Student: The site on the chemotaxis protein CheW from Oscillatoriales mixes hydrophobic side chains with acidic and basic ones, many of them on strands. How can a binder cover the greasy parts without stranding polar groups away from water?

The target sequence is: MLMLLFYVGKERYCVGAERVVEIIPMVALRKVAQAPEWVAGLFNYRGAIVPAIDLCCLLQSRPCVSALSTRMIVVNYWDEVGGSEQLFALIAERVTETLSREAMADMSMAMSLDNPPYLGEIVTDVQGMIQILRVEELGRIYRGKYLLPKGE

The starting minibinder, 75 residues long, is: NNYRKRYEDKAEKVIEEAKKEPNKEKGKKLIEKKFSKIMKSLKKEGLDDFDDEEERYDLSIKLFFDAKKLKKEYQ

Predicted starting complex, target first:
């Protein structure tokens, strides 16, 4: 399974490649009133209004740094409630590497302690730990809990 | 710098090897394993010392989508 590696500060994260639609530079975002800080805003992606989640805000209570390597990862997930494919973007730092999931060792032990649903397994390589993100759980939390459309 | 050409050379070798593999699942695993190693190989050849940071990140993104596309087409 191909994985996309990125960073939030010094911490390494990855998502499945089949969820990744495009990786784009930062674009201007429209703020959403009364949204949590980790909802960075909305942007027009190929004619659709797409929300962006700042992973540094979500995971480390600070915005991602403004750098060339900071990117927006456009991902999709199947929304079982609405019965449709949904798009959102993840803002992350140092979006740089392709990994093979099978080349990494599982750390199947103590990493299951009351983690948010979007934190998956932790795997390791020679450089250390990598936290897998569950894109569908992020999309579900965003859509069901905070913002997504109660009619609009 | 010529890291883009070095990438293309390494990627072509993986593509040729994958085309020779008759088993689809083995072919997909070969793509995943070998493409993920290309960036490590380029780093050993000095990519991390490469002055053009933007080109380095653009190359990494290119690799990601090339691998994804090739894997999808191999099916």
């Amino acid at each position: 399974m191909l994985m996309l590696l990125f960073y939030v500060g010094k911490e390494r994260y990855c998502v499945g490649a089949e969820r990744v639609v495009e990786i784009i530079p930062m674009v201007a975002l429209r703020k959403v009133a009364q949204a949590p800080e980790w909802v960075a805003g909305l942007f027009n992606y190929r004619g659709a209004i797409v929300p962006a989640i700042d992973l540094c805000c979500l995971l480390q209570s600070r915005p991602c740094v403004s750098a060339l390597s900071t990117r927006m990862i456009v991902v999709n997930y199947w929304d079982e409630v609405g019965g449709s494919e949904q798009l959102f973007a993840l803002i992350a730092e140092r979006v740089t590497e392709t990994l093979s999931r099978e080349a990494m060792a599982d750390m199947s032990m103590a990493m299951s302690l009351d983690n948010p649903p979007y934190l998956g397994e932790i795997v390791t390589d020679v450089q250390g730990m990598i936290q897998i993100l569950r894109v569908e759980e992020l999309g579900r939390i965003y859509r069901g809990k905070y913002l997504l459309p109660k009619g609009e | 710098n010529n890291y883009r050409k070095r990438y293309e050379d390494k990627a072509e070798k993986v593509i040729e090897e994958a085309k020779k593999e008759p088993n689809k699942e083995k072919g997909k695993k070969l793509i995943e394993k070998k493409f993920s190693k290309i960036m490590k190989s380029l780093k050993k050849e000095g990519l991390d010392d490469f002055d053009d940071e933007e080109e380095r990140y653009d190359l990494s993104i290119k690799l990601f989508f090339d691998a994804k596309k090739l894997k999808k087409e191999y099916q």

Tutor: It has to match shape and charge together. Every structure and outcome here is predicted from models of the two proteins, not measured. Changes are always in the binder, and each variant is built on and compared with the best design so far, the incumbent.

Student: What does E53K+S60A do in helix 3?

Tutor: It scores below the starting design, which stays the incumbent. One change reverses a charge and the other removes a hydroxyl, but neither design can be placed reliably on the target, so contacts offer no explanation.

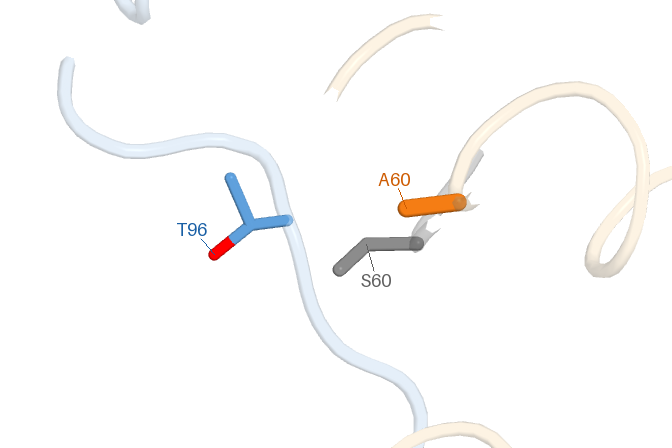
S60A is shown near target T96, with the old side chain gray, the new one orange and the target's residues blue. Dashes in these pictures mark polar contacts in a single prediction; the text counts only contacts that most of the models share.

Student: And Y57D+K71V, on the same helix?

Tutor: Predicted binding is stronger, and this becomes the incumbent. The binder now has a defined position, with V71 against target L2 and D57 grazing target S69 and R71. Valine plausibly suits the leucine, and aspartate the basic surroundings, but their contributions can't be separated.

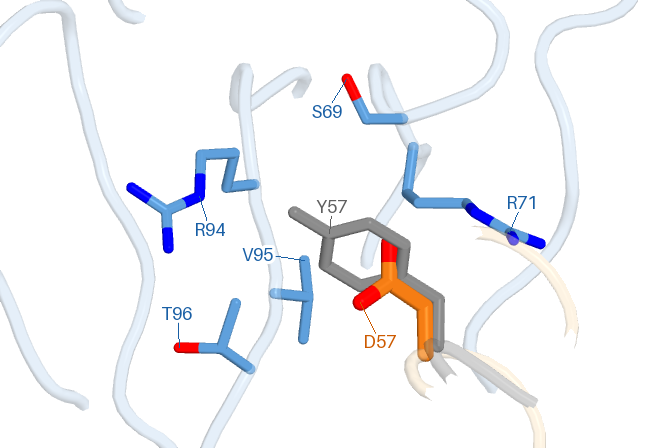
Y57D appears with target S69, R71, R94, V95 and T96.

Student: How does E32M+S36L+I61Q fare?

Tutor: It scores far below the incumbent. In helix 2 of the incumbent, E32 hydrogen-bonds to the backbone of target M1 and S36 rests on target L99, while I61 in helix 3 meets target I23. The variant has no dependable placement. The lost hydrogen-bonding group, added bulk at 36 or polarity at 61 could each be responsible.

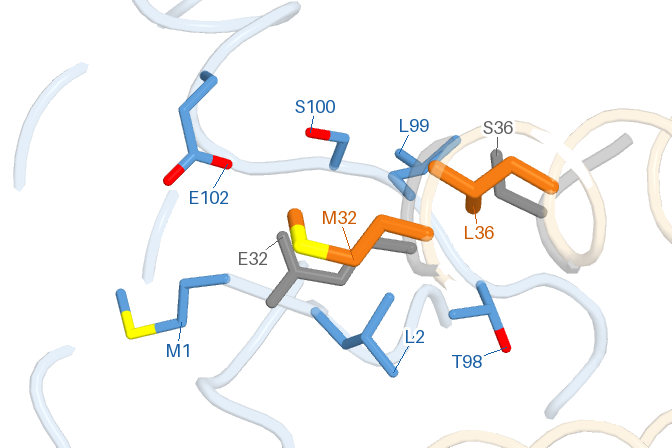
E32M and S36L are drawn with target M1, L2, L99 and E102.

Student: What about K68L alone?

Tutor: Predicted binding is much weaker. K68, in helix 3, lies against target A17 and E18, and with leucine the binder's position becomes uncertain. A flexible chain with a positive tip may suit this partly acidic spot better than a branched hydrocarbon.

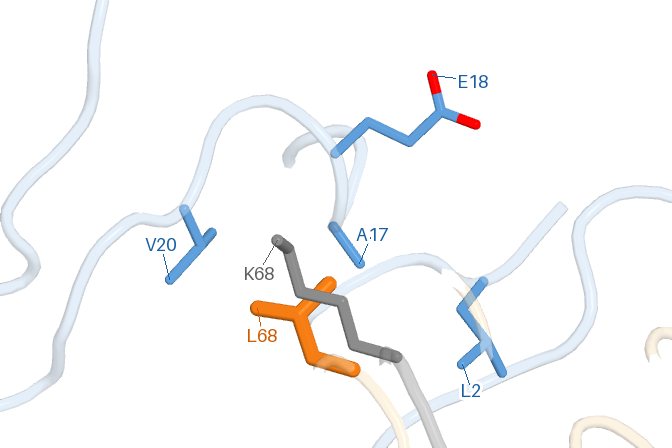
K68L is shown beside target L2, A17, E18 and V20.

Student: What happens with F64I?

Tutor: It is expected to hurt badly. The F64 ring, on helix 3, nestles among target L4, A17, V20 and T98, and no convincing complex emerges with isoleucine. Hydrophobicity alone seems insufficient, perhaps because a smaller, branched side chain cannot span that patch.

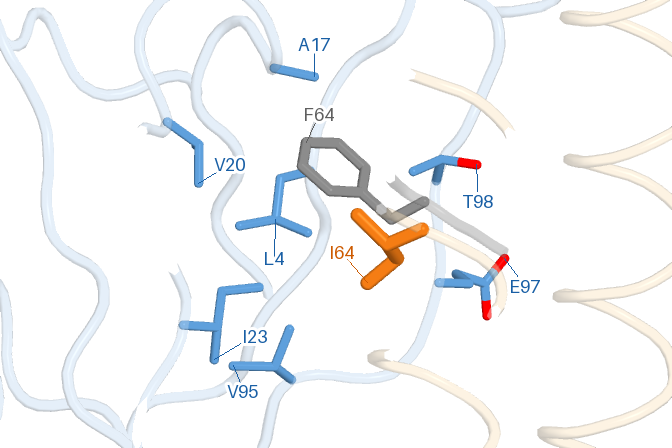
F64I appears among target L4, A17, V20 and T98.

Student: And S36E+F65S?

Tutor: Predicted binding is greatly reduced, and the binder has no settled position. Its F65 normally covers target V20, V21, E22 and I23, a stretch too broad for serine. Glutamate also brings size and charge next to target L99, so either change may matter.

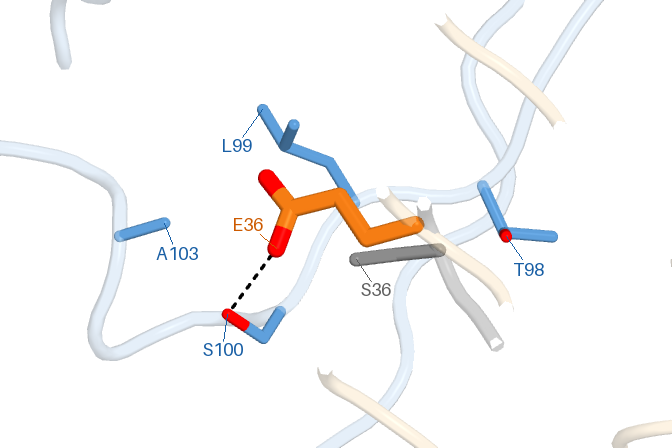
S36E is drawn with target T98, L99, S100 and A103.

Student: What comes of F64S+F65Q?

Tutor: It scores far below the incumbent. The two rings cover adjoining hydrophobic surface, from target L4 across V20 to I23. Polar replacements probably bury that surface poorly, though the modeled complex is too uncertain to show where they sit.

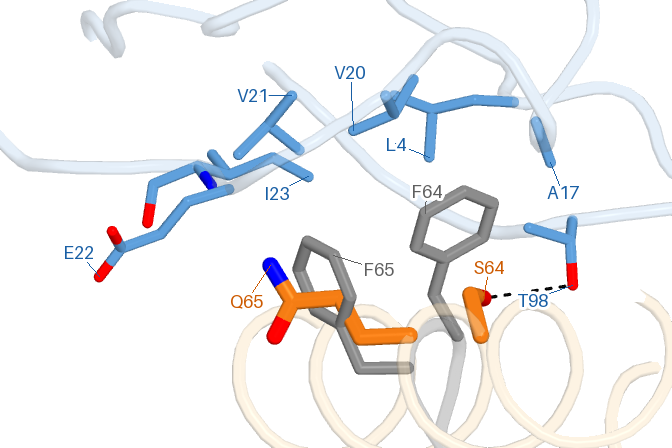
F64S+F65Q is shown with target L4, A17, V20, I23 and T98.

Student: How about S60P+F64H+K68R?

Tutor: Predicted binding is far weaker, with no trustworthy placement. Binder S60 hydrogen-bonds to the backbone of target T96; proline lacks that hydroxyl and tends to disrupt helices. Histidine offers target L4 and V20 a more polar ring, and although arginine keeps the charge near target E18, its own effect is hidden by the other changes.

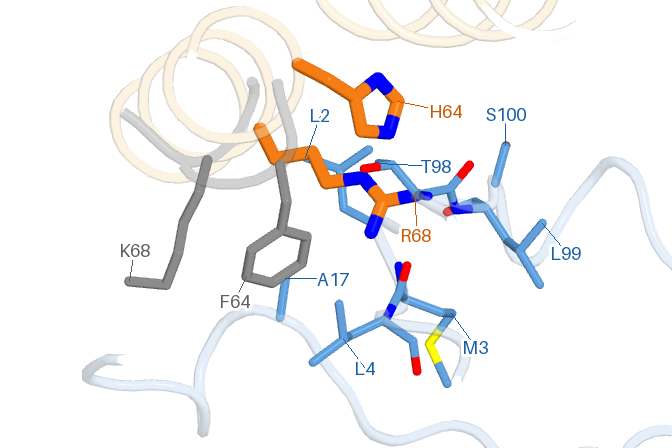
F64H and K68R are overlaid on the earlier design's pose, near target L2, L4, A17 and T98.

Student: What does E32R+A67F do?

Tutor: It is expected to hurt considerably. E32 touches target M1 and L2 but sits near the like-charged target E102, so arginine might seem attractive. Yet the variant finds no clear position. Arginine may forfeit the backbone hydrogen bond, or phenylalanine may crowd the spot where A67 just brushes target L2.

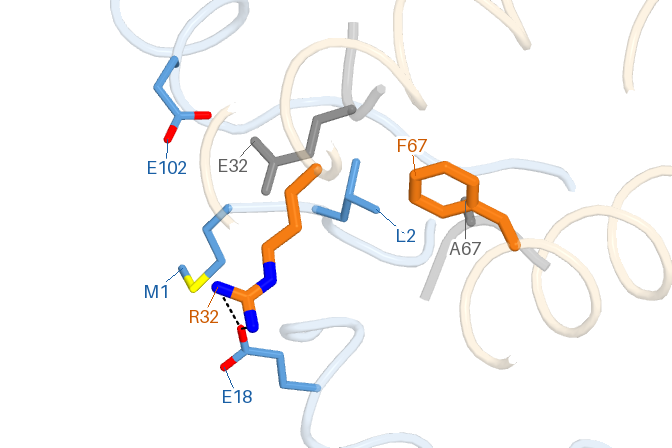
E32R+A67F appears with target M1, L2, E18 and E102.

Student: And E32K+D57N+D58N?

Tutor: Predicted binding is sharply reduced, and the placement is again unreliable. The variant removes the carboxylate bonded to target M1, the one near target S69, and that of D58, which forms a salt bridge with target R71. Losing this charge pairing is a plausible cause, but it isn't isolated.

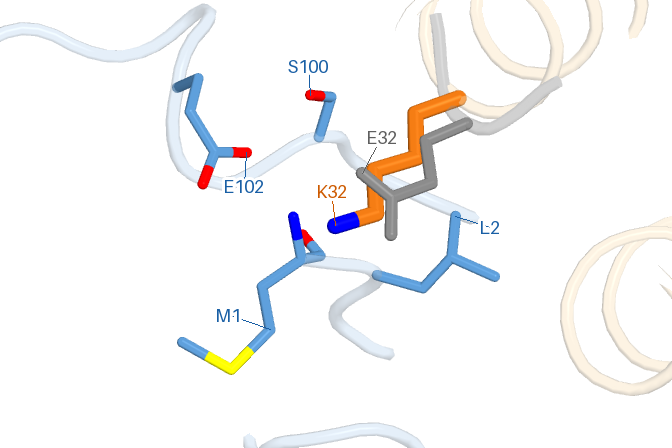
E32K is overlaid on the earlier design's pose, beside target M1, L2, S100 and E102.

Student: What about S60A by itself?

Tutor: Predicted binding is improved, and A60 is carried forward. Serine's hydrogen bond to the backbone of target T96 gives way to alanine packing against that residue. Alanine favors helices and has no hydroxyl to strip of water, which may outweigh the lost bond. Its earlier appearance, paired with E53K on the starting design, is evidently a poor guide to its effect here.

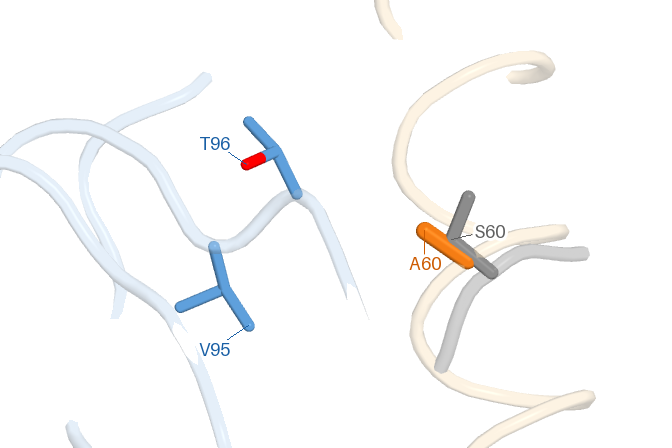
S60A is shown against target V95 and T96.

Student: How does K43N, in helix 2, compare?

Tutor: It scores below the new incumbent. K43 forms a salt bridge with target E97, whereas asparagine touches and hydrogen-bonds to target T96. Binder S36 and M39 gain contacts with target T98 as binder L63 loses its own. Those gains apparently don't repay the losses.

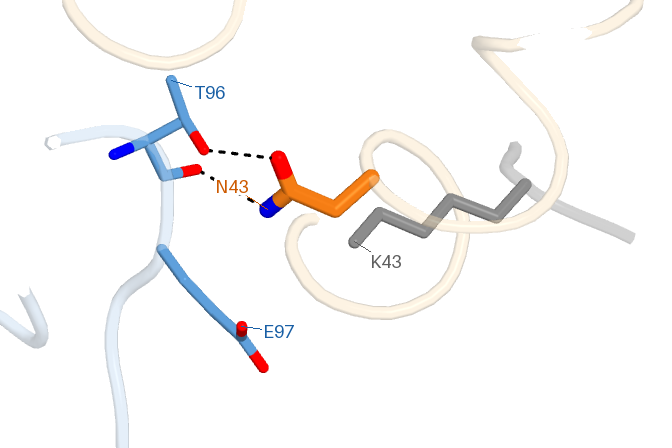
K43N appears with target T96 and E97, with the old binder overlaid on the new pose.

Student: And P22G+K43N?

Tutor: Predicted binding is weaker, so K43 stays. Binder position 22 lies in a loop and makes no lasting target contact either way. N43 hydrogen-bonds to target R94 and T96, but the salt bridge is gone, and binder L63 and F64 both lose touch with target T98. Neutral hydrogen bonds again seem a poor exchange, though glycine may also loosen the loop.

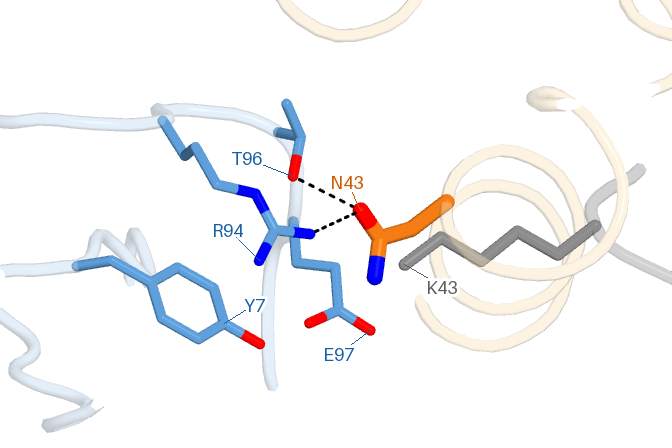
K43N is drawn with target Y7, R94, T96 and E97, with the old binder overlaid on the new pose.

Student: What happens with E53K+R56Q?

Tutor: It is expected to help, and both changes are kept. Binder R56 sits close to target R94, positive against positive, while the neutral Q56 only skims it. K53 now leans on that arginine, where E53 has no steady contact. Binder S36, E54 and I61 also gain packing with target S100, L68 and V95, respectively. Relief of repulsion at 56 may contribute, but K53 brings a like charge of its own, so charge alone doesn't explain the result.

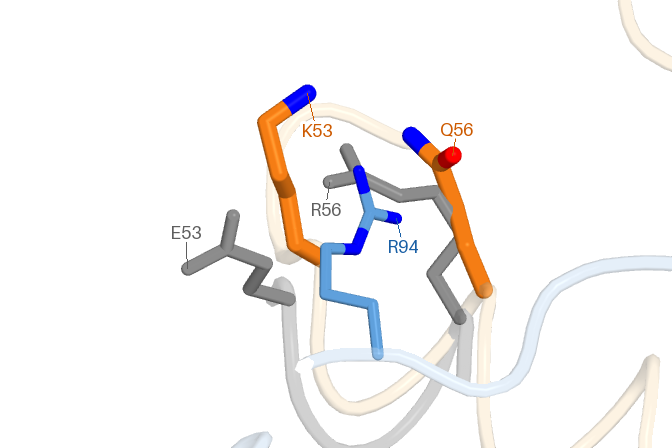
E53K+R56Q is shown around target R94.

Student: What does F64M do?

Tutor: Predicted binding is much weaker. Methionine is hydrophobic and flexible, yet replacing the ring that meets target L4, A17, V20 and T98 leaves no well-defined complex. Together with F64I, this suggests that the patch needs phenylalanine's broad, flat shape.

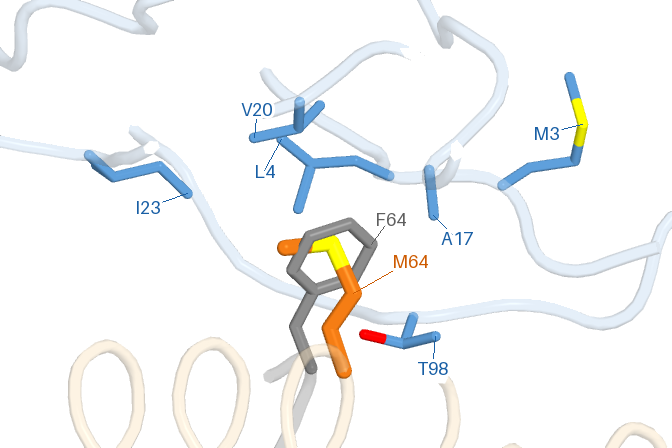
F64M appears among target L4, A17, V20, I23 and T98.

Student: And F64T+K68Y?

Tutor: It scores far below the incumbent, and its placement is doubtful. Threonine removes the ring at 64, while tyrosine replaces the lysine resting on target A17. The single changes at 64 suggest that losing the ring could suffice, so tyrosine can't be judged separately.

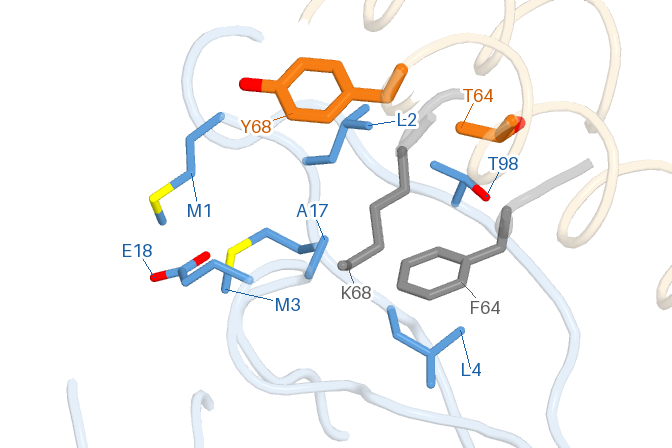
F64T+K68Y is overlaid on the earlier design's pose, near target L4, A17, E18 and T98.

Student: How about S36A+G46I+D66I?

Tutor: Predicted binding is stronger, and all three changes are kept. A36 lies against target L99 and S100, just as serine does, and neither isoleucine steadily touches the target. Binder K33 now reaches target A103 and binder M39 meets target E97 and T98, while binder L63 loses its contact with T98. Helix 2 may be more stable or better seated, but no single change can take the credit.

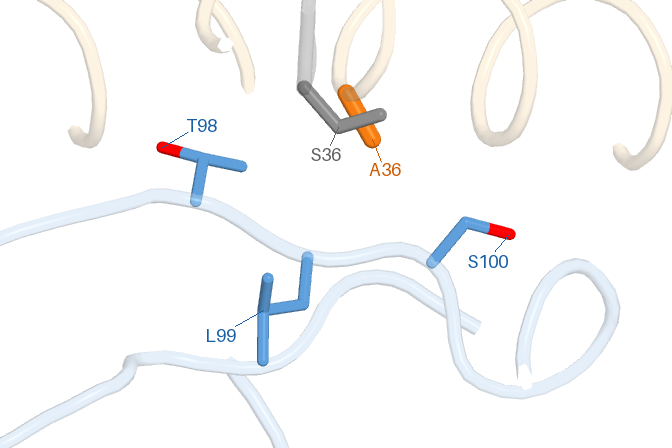
S36A is shown with target T98, L99 and S100.

Student: Which design is best overall?

Tutor: This one, which scores far above the start and has a confidently modeled interface. It carries S36A+G46I+E53K+R56Q+Y57D+S60A+D66I+K71V.

Its sequence is: NNYRKRYEDKAEKVIEEAKKEPNKEKGKKLIEKKFAKIMKSLKKEILDDFDDKEEQDDLAIKLFFIAKKLVKEYQ

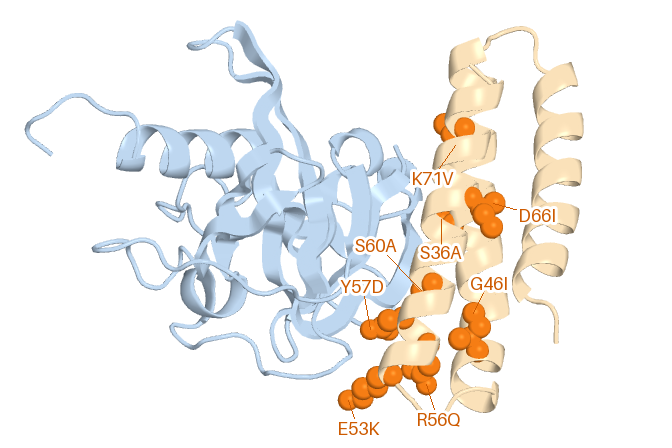
The final complex shows the target in pale blue and the binder in pale orange, with side chains that differ from the start as orange spheres.

Student: So what does this target want from a binder?

Tutor: The predictions favor a hydrophobic face on helix 3. The clearest preference is for F64, against target L4, A17, V20 and T98. Beside it, I61 and F65 cover target I23 and its neighbors, and V71 meets target L2. Alanine suits position 60, against target T96, and a small residue appears to suit position 36, by target L99.

Around that core, they favor polar partners: E32 at the backbone of target M1, D57 and D58 in salt bridges with target R94 and R71, and K68 beside target A17 and E18. Lysine also scores above asparagine at 43, although in the final model it bonds to the backbone of target T96 instead of pairing with target E97.

They argue against replacing F64, even with isoleucine or methionine, and against leucine at 68. Polar residues at 61 or 65, bulk at 36 or 67, proline at 60 and removal of the interface carboxylates also look risky, but that evidence comes only from combined changes.